User: The target is a UrcA family protein from a Deltaproteobacteria bacterium.

Target sequence: MLRTGSRLIVIGLGLGLAVGACKRDPAAAPPCGAVGSKLLVIARNNLDGGKAQHDDTTRRAVLAQLPAMRDALVHACEDTRWSEGVRRCMVAAVDHSAFEACRAQLTDAQRQALERRGSGSR

Starting nanobody, numbered sequentially along the chain: EVQLVESGGGLVQAGGSLRLSCVASGIISSMHLLAWYRQPPGNERDWVATILSGRTFYADSVKGRFTVSRDNAKNTLYLQMNSLEPEDTATYYCWDLLRDIWGQGTLVTVSS

Structure prediction before any mutation:
């Protein structure tokens, strides 16, 4: 009876768990930061490739303000604990219309908290 | 769908003032970057002013004369235009960055 492999069980389990934990699962719920990054992508696409024409100075000034927009969204998402479903919906959005439609899954309290952070109030 | 509607344009003498309004049919929060643009007759649309989270930015040609503001409770963006010059003659548009939508515009004519 060769049960000396009992120590191999520890190695096998540890490696399996560590590998699984390190792999990015495409189905894993995105963090609030990823939701904020999606908002920035939409905003940049509209600024650079949308219907508006901007000179370089204007474009740079607008781009400098986008981090505040992202941060307000991310803080609201974290502080009011947006569901995995909302976060997946928003990260998958291809434009602002799709992104905005995901807000229907927020509670009234979550939507109000988002609007307060956007206004700069606490 | 959200729509933007500008109003308050008209004929004014040089040195005069006007206040433009842009009313949204949906919620405009401080997170929405809103801007005024203008299109002089026969010319391209030029940036005028931007507001985001209470911070404001102006084209050099309008600094000190124009003031952008917003009233989120009314879903309204404002442009106060003072010391108007004939070169300010244009159709003025509001724009929402995130939605990439424009209003239909309001005409401002400044006579000398």
């Amino acid at each position: 009876m060769l049960r000396t492999g009992s120590r191999l069980i520890v190695i096998g389990l540890g490696l399996g768990l560590a590998v699984g934990a390190c792999k990015r699962d495409p189905a894993a719920a995105p963090p609030c930061g990823a939701v904020g990054s999606k908002l920035l992508v939409i905003a940049r696409n509209n600024l650079d490739g949308g219907k508006a024409q901007h000179d370089d100075t204007t474009r740079r000034a607008v781009l400098a303000q986008l981090p505040a927009m992202r941060d307000a969204l991310v803080h609201a998402c974290e502080d009011t604990r947006w569901s995995e479903g909302v976060r997946r919906c928003m990260v998958a959005a291809v434009d602002h219309s799709a992104f905005e439609a995901c807000r229907a899954q927020l509670t009234d309290a979550q939507r109000q908290a988002l609007e307060r952070r956007g206004s700069g109030s606490r | 769908e959200v729509q933007l509607v500008e109003s308050g344009g008209g004929l004014v003498q040089a040195g005069g003032s006007l206040r433009l309004s842009c009313v949204a049919s949906g919620i405009i929060s401080s997170m929405h970057l809103l801007a005024w643009y203008r299109q002089p007759p026969g010319n391209e649309r030029d940036w005028v002013a931007t507001i985001l989270s209470g911070r404001t930015f102006y084209a050099d040609s309008v600094k000190g004369r124009f003031t952008v503001s917003r009233d989120n409770a009314k879903n309204t963006l404002y442009l106060q235009m003072n010391s108007l010059e004939p070169e300010d003659t244009a159709t003025y548009y509001c724009w929402d960055l995130l939605r990439d939508i424009w209003g239909q515009g309001t005409l401002v004519t400044v006579s000398s």

Model: All structures and outcomes here come from a structural model, so they are plausible predictions that no measurement has verified.

User: What does phenylalanine in place of the binder's Met31 do? This CDR1 methionine rests against the target's Leu73 and Leu114.

Model: The variant ranks higher and becomes the best design so far. The ring keeps both leucine contacts and reaches the target's Leu39 and Phe99, probably filling this hydrophobic patch more fully.

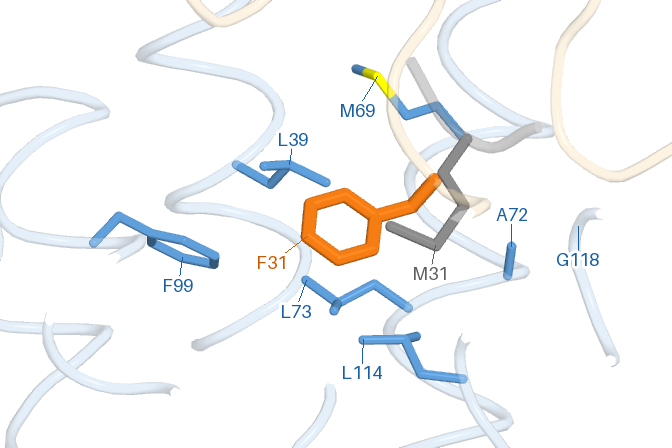
Phenylalanine in place of Met31 near target Leu39, Leu73, Phe99 and Leu114, with the old side chain gray, the new one orange and target residues blue. Each close-up shows one of several predicted models, with close polar atoms joined by dashes; the text counts only contacts that most of the models share.

User: What about serine in place of Arg99, which lies in CDR3 against the target's His96?

Model: Predicted binding is weaker. Serine still touches His96, but the binder shifts, and its Phe31 trades the target's Leu39 and Phe99 for other neighbors. That rearrangement may be the cost.

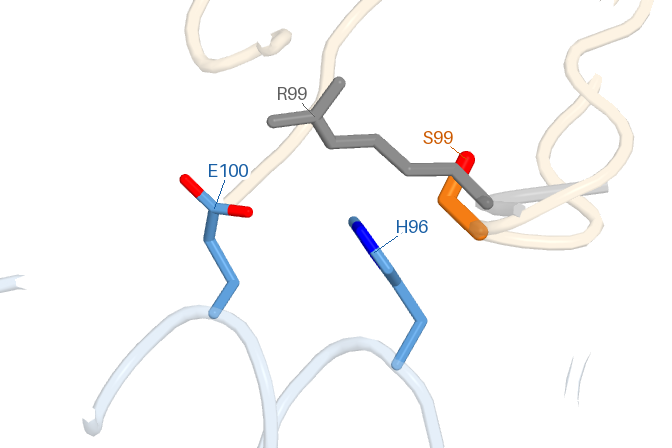
Serine in place of Arg99, with target His96 and Glu100.

User: Suppose that serine comes with valine in place of Thr50 and phenylalanine in place of Leu52. Both CDR2 residues contact the target's Gln65, and Leu52 also meets Ala68 and Met69.

Model: This variant ranks lower. Val50 only grazes the target's Val62, Phe52 keeps just Met69, and Ser99 stays against His96. Since serine alone also ranks lower, the CDR2 changes may not be responsible.

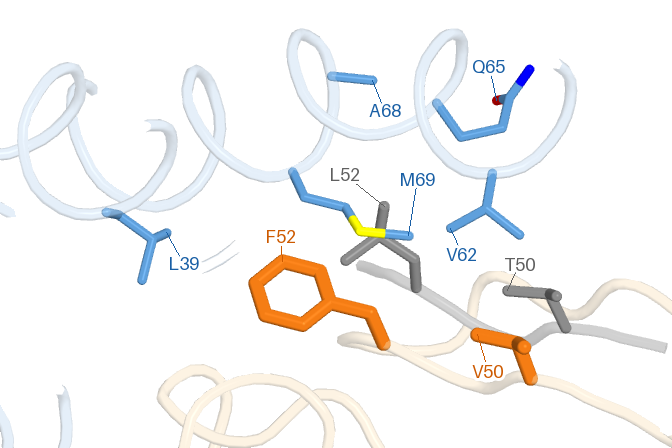
Phenylalanine in place of Leu52 and valine in place of Thr50, with target Val62, Gln65, Ala68 and Met69.

User: And asparagine in place of Ser29, a CDR1 residue hydrogen-bonded to the target's Arg103?

Model: It is a poorer predicted binder. Asparagine merely brushes Arg103 and Glu115 on the target, and the hydrogen bond disappears. Serine's short hydroxyl side chain seems better placed to make it.

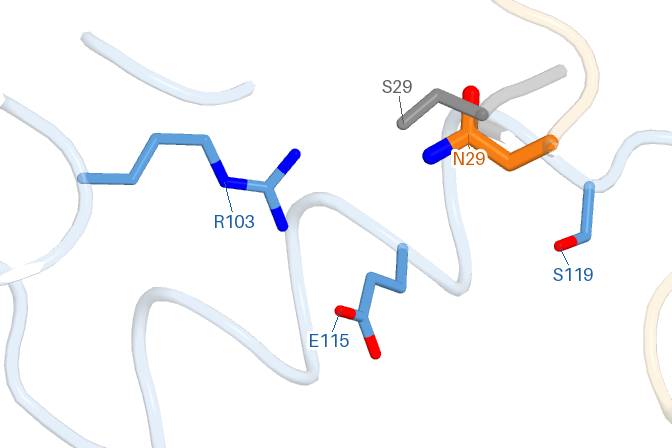
Asparagine in place of Ser29 near target Arg103 and Glu115, with the old binder laid onto the new pose.

User: How does tyrosine in place of Leu98 fare? This CDR3 leucine nestles among the target's Leu39, Ala43, Met69 and His96, and its backbone bonds to Asn46.

Model: Predicted binding is much weaker. Tyrosine keeps the backbone bond and reaches the target's Ile42, Phe99 and Glu100, but loses Ala43, while the binder's His32 leaves His96. Despite its new contacts, the larger, more polar side chain probably fits this pocket poorly.

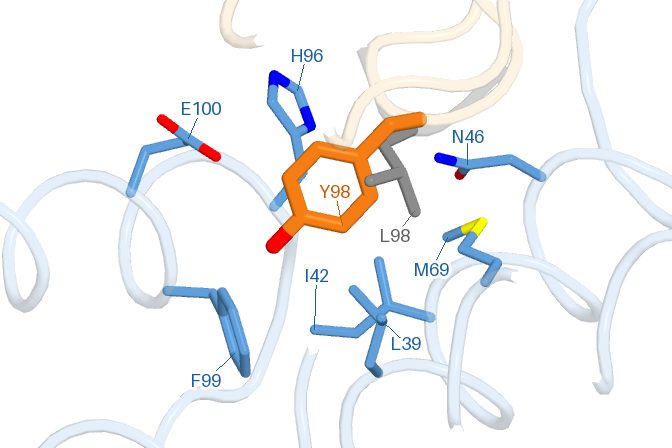
Tyrosine in place of Leu98, with target Leu39, Ile42, Met69, His96, Phe99 and Glu100.

User: Consider isoleucine in place of Ser53, methionine in place of Arg55 and lysine in place of Arg99. In CDR2, Ser53 skims the target's Ala72, Arg117 and Gly118, and Arg55 skims Ala68; Arg99 touches His96.

Model: The variant ranks far lower. No reliable binding arrangement emerges, so contacts cannot explain the result or single out a change.

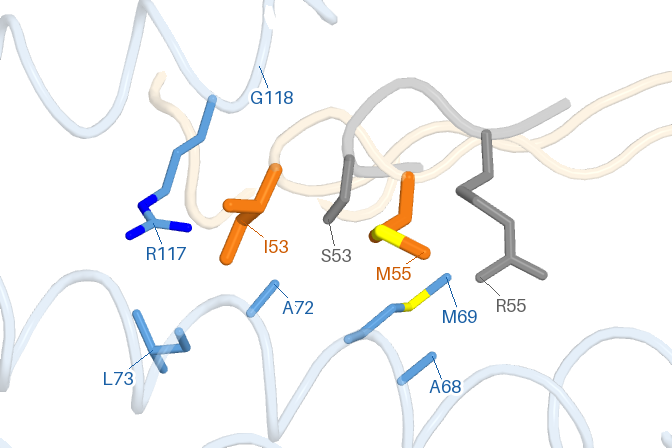
Isoleucine in place of Ser53 and methionine in place of Arg55, with target Ala68, Ala72, Arg117 and Gly118.

User: What of glutamine in place of Ile27, histidine in place of Leu98 and glutamate in place of Asp100? Ile27, in CDR1, grazes the target's Arg103 and Glu115. Leu98 occupies its pocket, and neighboring Asp100 meets the target's Asn46, Gly50 and Lys51, bonding to the lysine's backbone.

Model: This is a far poorer predicted binder, whose placement on the target is uncertain. Polar histidine in the leucine's pocket is a plausible cause, though the other changes could contribute.

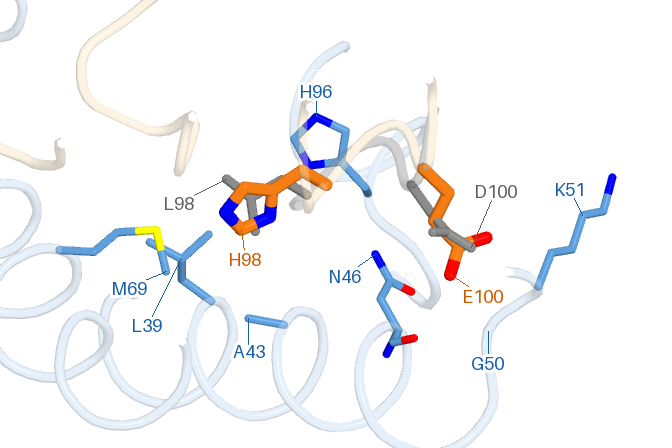
Histidine in place of Leu98 and glutamate in place of Asp100, with target Leu39, Asn46, Lys51 and His96.

User: Does lysine in place of Phe57 matter? That CDR2 ring leans on the target's Gln65.

Model: Predicted binding is about the same, so the change is not kept. Lysine also lies against Gln65, suggesting that its long side chain can stand in for the ring.

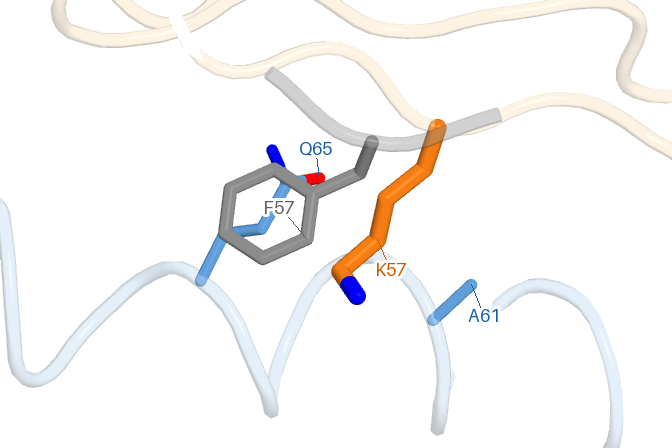
Lysine in place of Phe57, with target Ala61 and Gln65.

User: What happens with lysine in place of CDR1's Leu33, aspartate in place of Thr50 and glutamine in place of Leu52? All touch the target's Gln65, with Leu52 also against Ala68 and Met69.

Model: Together they rank far lower. Lys33 hydrogen-bonds to Gln65 and meets the target's Val62, Asp50 scarcely reaches Gln65, and Gln52 retains only Met69. Burying charged and polar groups against this largely hydrophobic helix is probably costly, though no change is isolated.

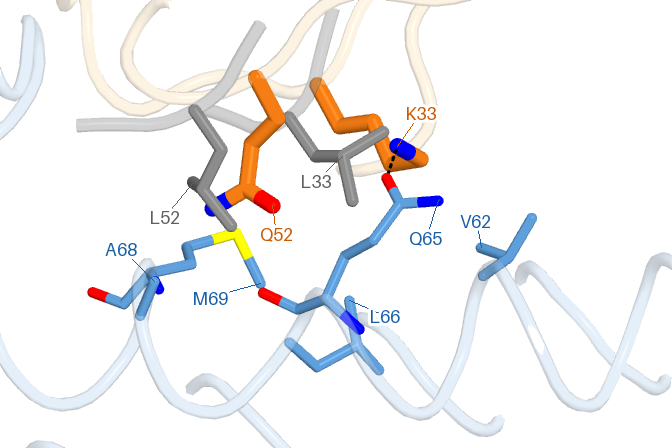
Glutamine in place of Leu52 and lysine in place of Leu33, with target Val62, Gln65, Ala68 and Met69.

User: What if valine in place of Thr50 and phenylalanine in place of Leu52 accompany lysine in place of Phe57? The old residues all meet the target's Gln65, and Leu52 also Ala68 and Met69.

Model: Predicted binding is stronger, making this the best design so far. Val50 lightly touches the target's Ala61 and Gln65, Phe52 covers Ala68 and Met69, and Lys57 moves to Ala61. The binder's Ser29 and Ser30 also gain hydrogen bonds to the target's Glu115. The combination may seat the binder better, but no single change can take the credit.

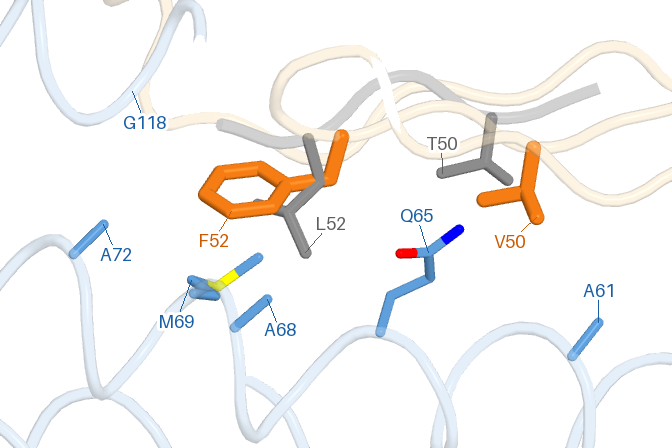
Phenylalanine in place of Leu52 and valine in place of Thr50, with target Ala61, Gln65, Ala68 and Met69.

User: On this design, what does serine in place of Arg99, beside the target's His96, do?

Model: The ranking is essentially unchanged, and arginine stays. Serine maintains the His96 contact. Its earlier cost apparently depends on the rest of the binder.

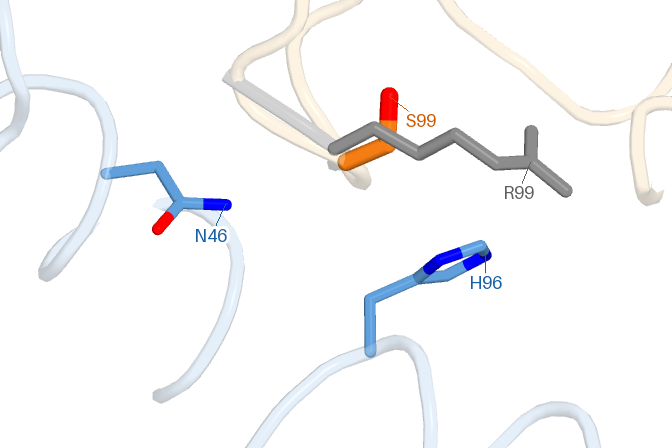
Serine in place of Arg99, with target Asn46 and His96.

User: And aspartate in place of Ser30? This CDR1 serine hydrogen-bonds to the side chain and backbone of the target's Glu115 and touches Gly118 and Ser119.

Model: Predicted binding is far weaker. Aspartate keeps a bond to Glu115's backbone but brings its negative charge close to the glutamate's. The binder shifts and its Ser29 loses Glu115, probably through repulsion and a poorer fit.

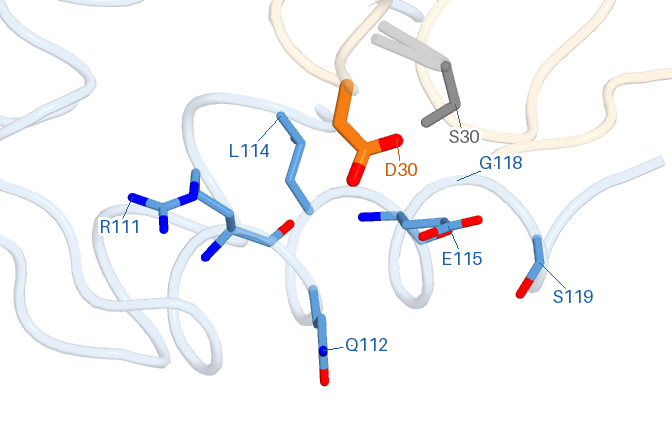
Aspartate in place of Ser30, with target Leu114, Glu115, Gly118 and Ser119.

User: How about histidine in place of Thr56, which hardly reaches the target's Gln65 from CDR2?

Model: It ranks lower. Histidine finds no lasting partner, and the binder's Ser29 and Ser30 lose hydrogen bonds to the target. The local contacts do not explain that distant effect.

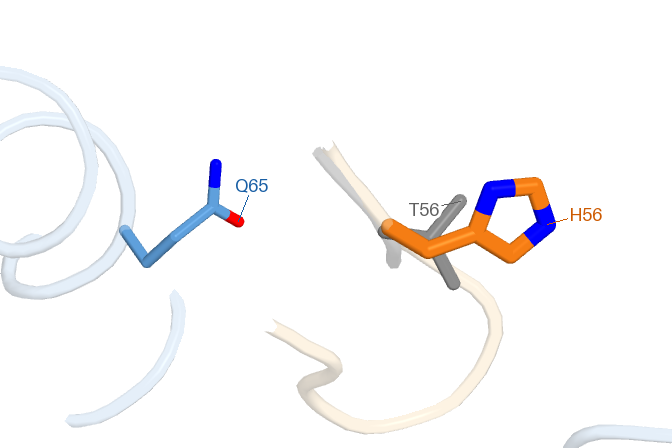
Histidine in place of Thr56, with target Gln65.

User: What about phenylalanine in place of Ser30, the serine bonded to the target's Glu115?

Model: The result is a much poorer predicted binder. The ring reaches the target's Leu73, Leu114 and Gly118, but neither it nor Ser29 bonds to Glu115. Added hydrophobic contact apparently cannot replace those bonds.

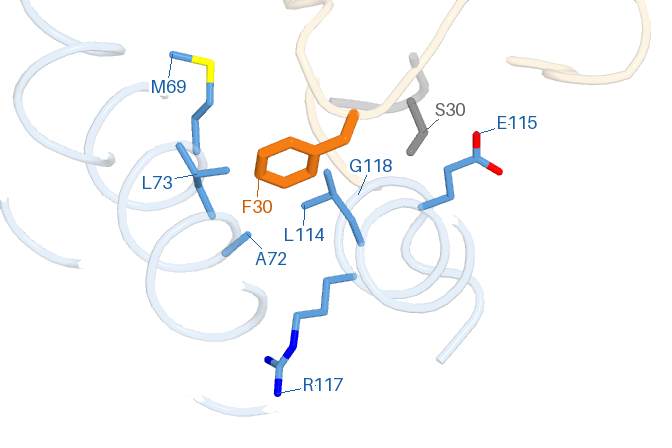
Phenylalanine in place of Ser30, with target Leu73, Leu114, Glu115 and Gly118.

User: Take isoleucine in place of Ser30, glycine in place of Phe31 and glutamine in place of Leu98. Ser30 bonds to the target's Glu115, Phe31 spans its patch around Leu39, Met69, Leu73 and Leu114, and Leu98 sits between Leu39, Ala43, Met69 and His96.

Model: This variant ranks far lower. Ile30 touches Glu115 without hydrogen bonding, Gly31 leaves the patch nearly empty, and Gln98 loses Ala43. Each could hurt, and their shares cannot be separated.

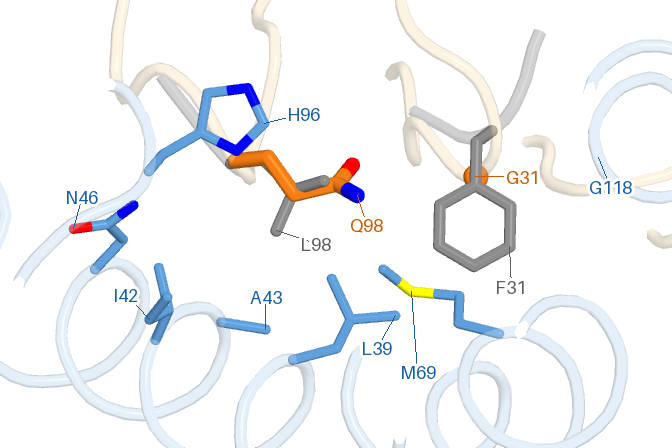
Glutamine in place of Leu98 and glycine in place of Phe31, with target Leu39, Ala43, Met69 and His96.

User: What does alanine in place of Leu97 do? This CDR3 leucine contacts the target's Ala43, Leu47 and Val62, and its backbone bonds to Asn46.

Model: Predicted binding hardly moves, and leucine stays. Alanine gives up the side-chain contacts but keeps the backbone bond, which may be what matters more here.

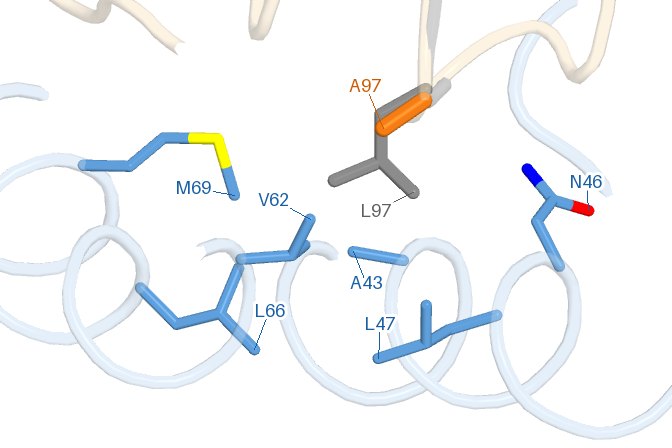
Alanine in place of Leu97, with target Ala43, Asn46, Leu47 and Val62.

User: And lysine in place of His32, a CDR1 residue that touches and hydrogen-bonds to the target's His96?

Model: This is a better predicted binder, and the change is kept. Lysine makes no persistent target contact, while the binder's Trp47 and the backbone of Val50 gain hydrogen bonds to the target's Thr57 and Gln65, respectively. The benefit may be indirect, as lysine's own contacts do not explain it.

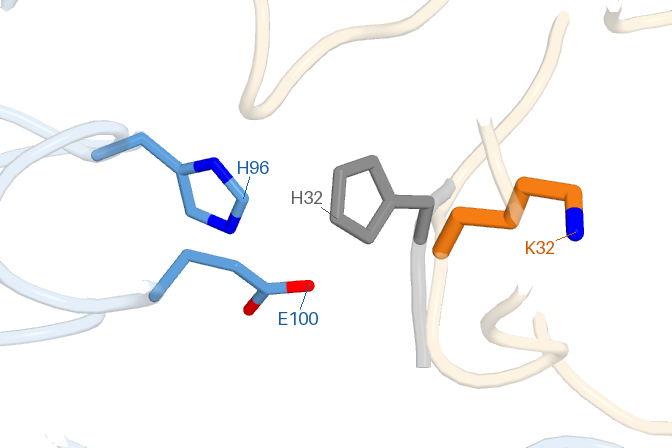
Lysine in place of His32, with target His96 and Glu100.

User: Which design is best overall?

Model: That last variant, which carries Phe31, Lys32, Val50, Phe52 and Lys57. It ranks far higher than the start, and its interface is confidently predicted.

Final sequence: EVQLVESGGGLVQAGGSLRLSCVASGIISSFKLLAWYRQPPGNERDWVAVIFSGRTKYADSVKGRFTVSRDNAKNTLYLQMNSLEPEDTATYYCWDLLRDIWGQGTLVTVSS

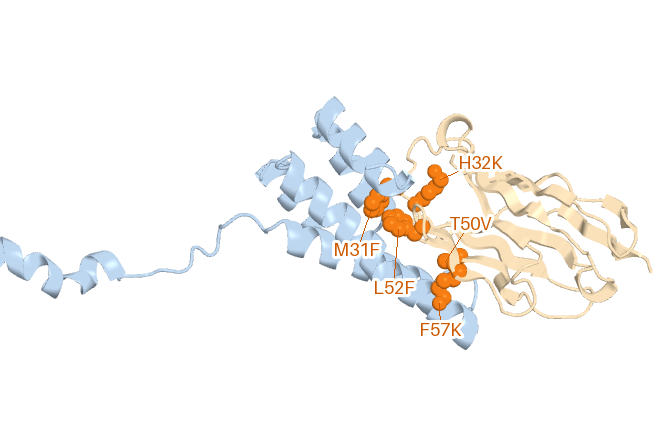
The final complex, with the target pale blue, the binder pale orange and side chains that differ from the start as orange spheres.

User: What does this target want from a binder?

Model: The predictions favor hydrophobic anchors: phenylalanine at binder position 31 against the target's Leu39, Leu73 and Leu114, and leucine at 98 between Leu39, Ala43, Met69 and His96. They favor small serines at 29 and 30 for hydrogen bonds to the target's Arg103 and Glu115. Along the target's helix from Ala61 to Met69, Val50, Phe52 and Lys57 do well as a set, and lysine is preferred to histidine at 32.

Binder CDR3 backbone bonds to the target's Asn46 persist, while the side chain at 97 can shrink, as can that at 99 in some designs. The predictions disfavor bulk or negative charge at 30, asparagine at 29, histidine at 56, tyrosine and probably other polar residues at 98, and charged or polar groups introduced together at 33, 50 and 52.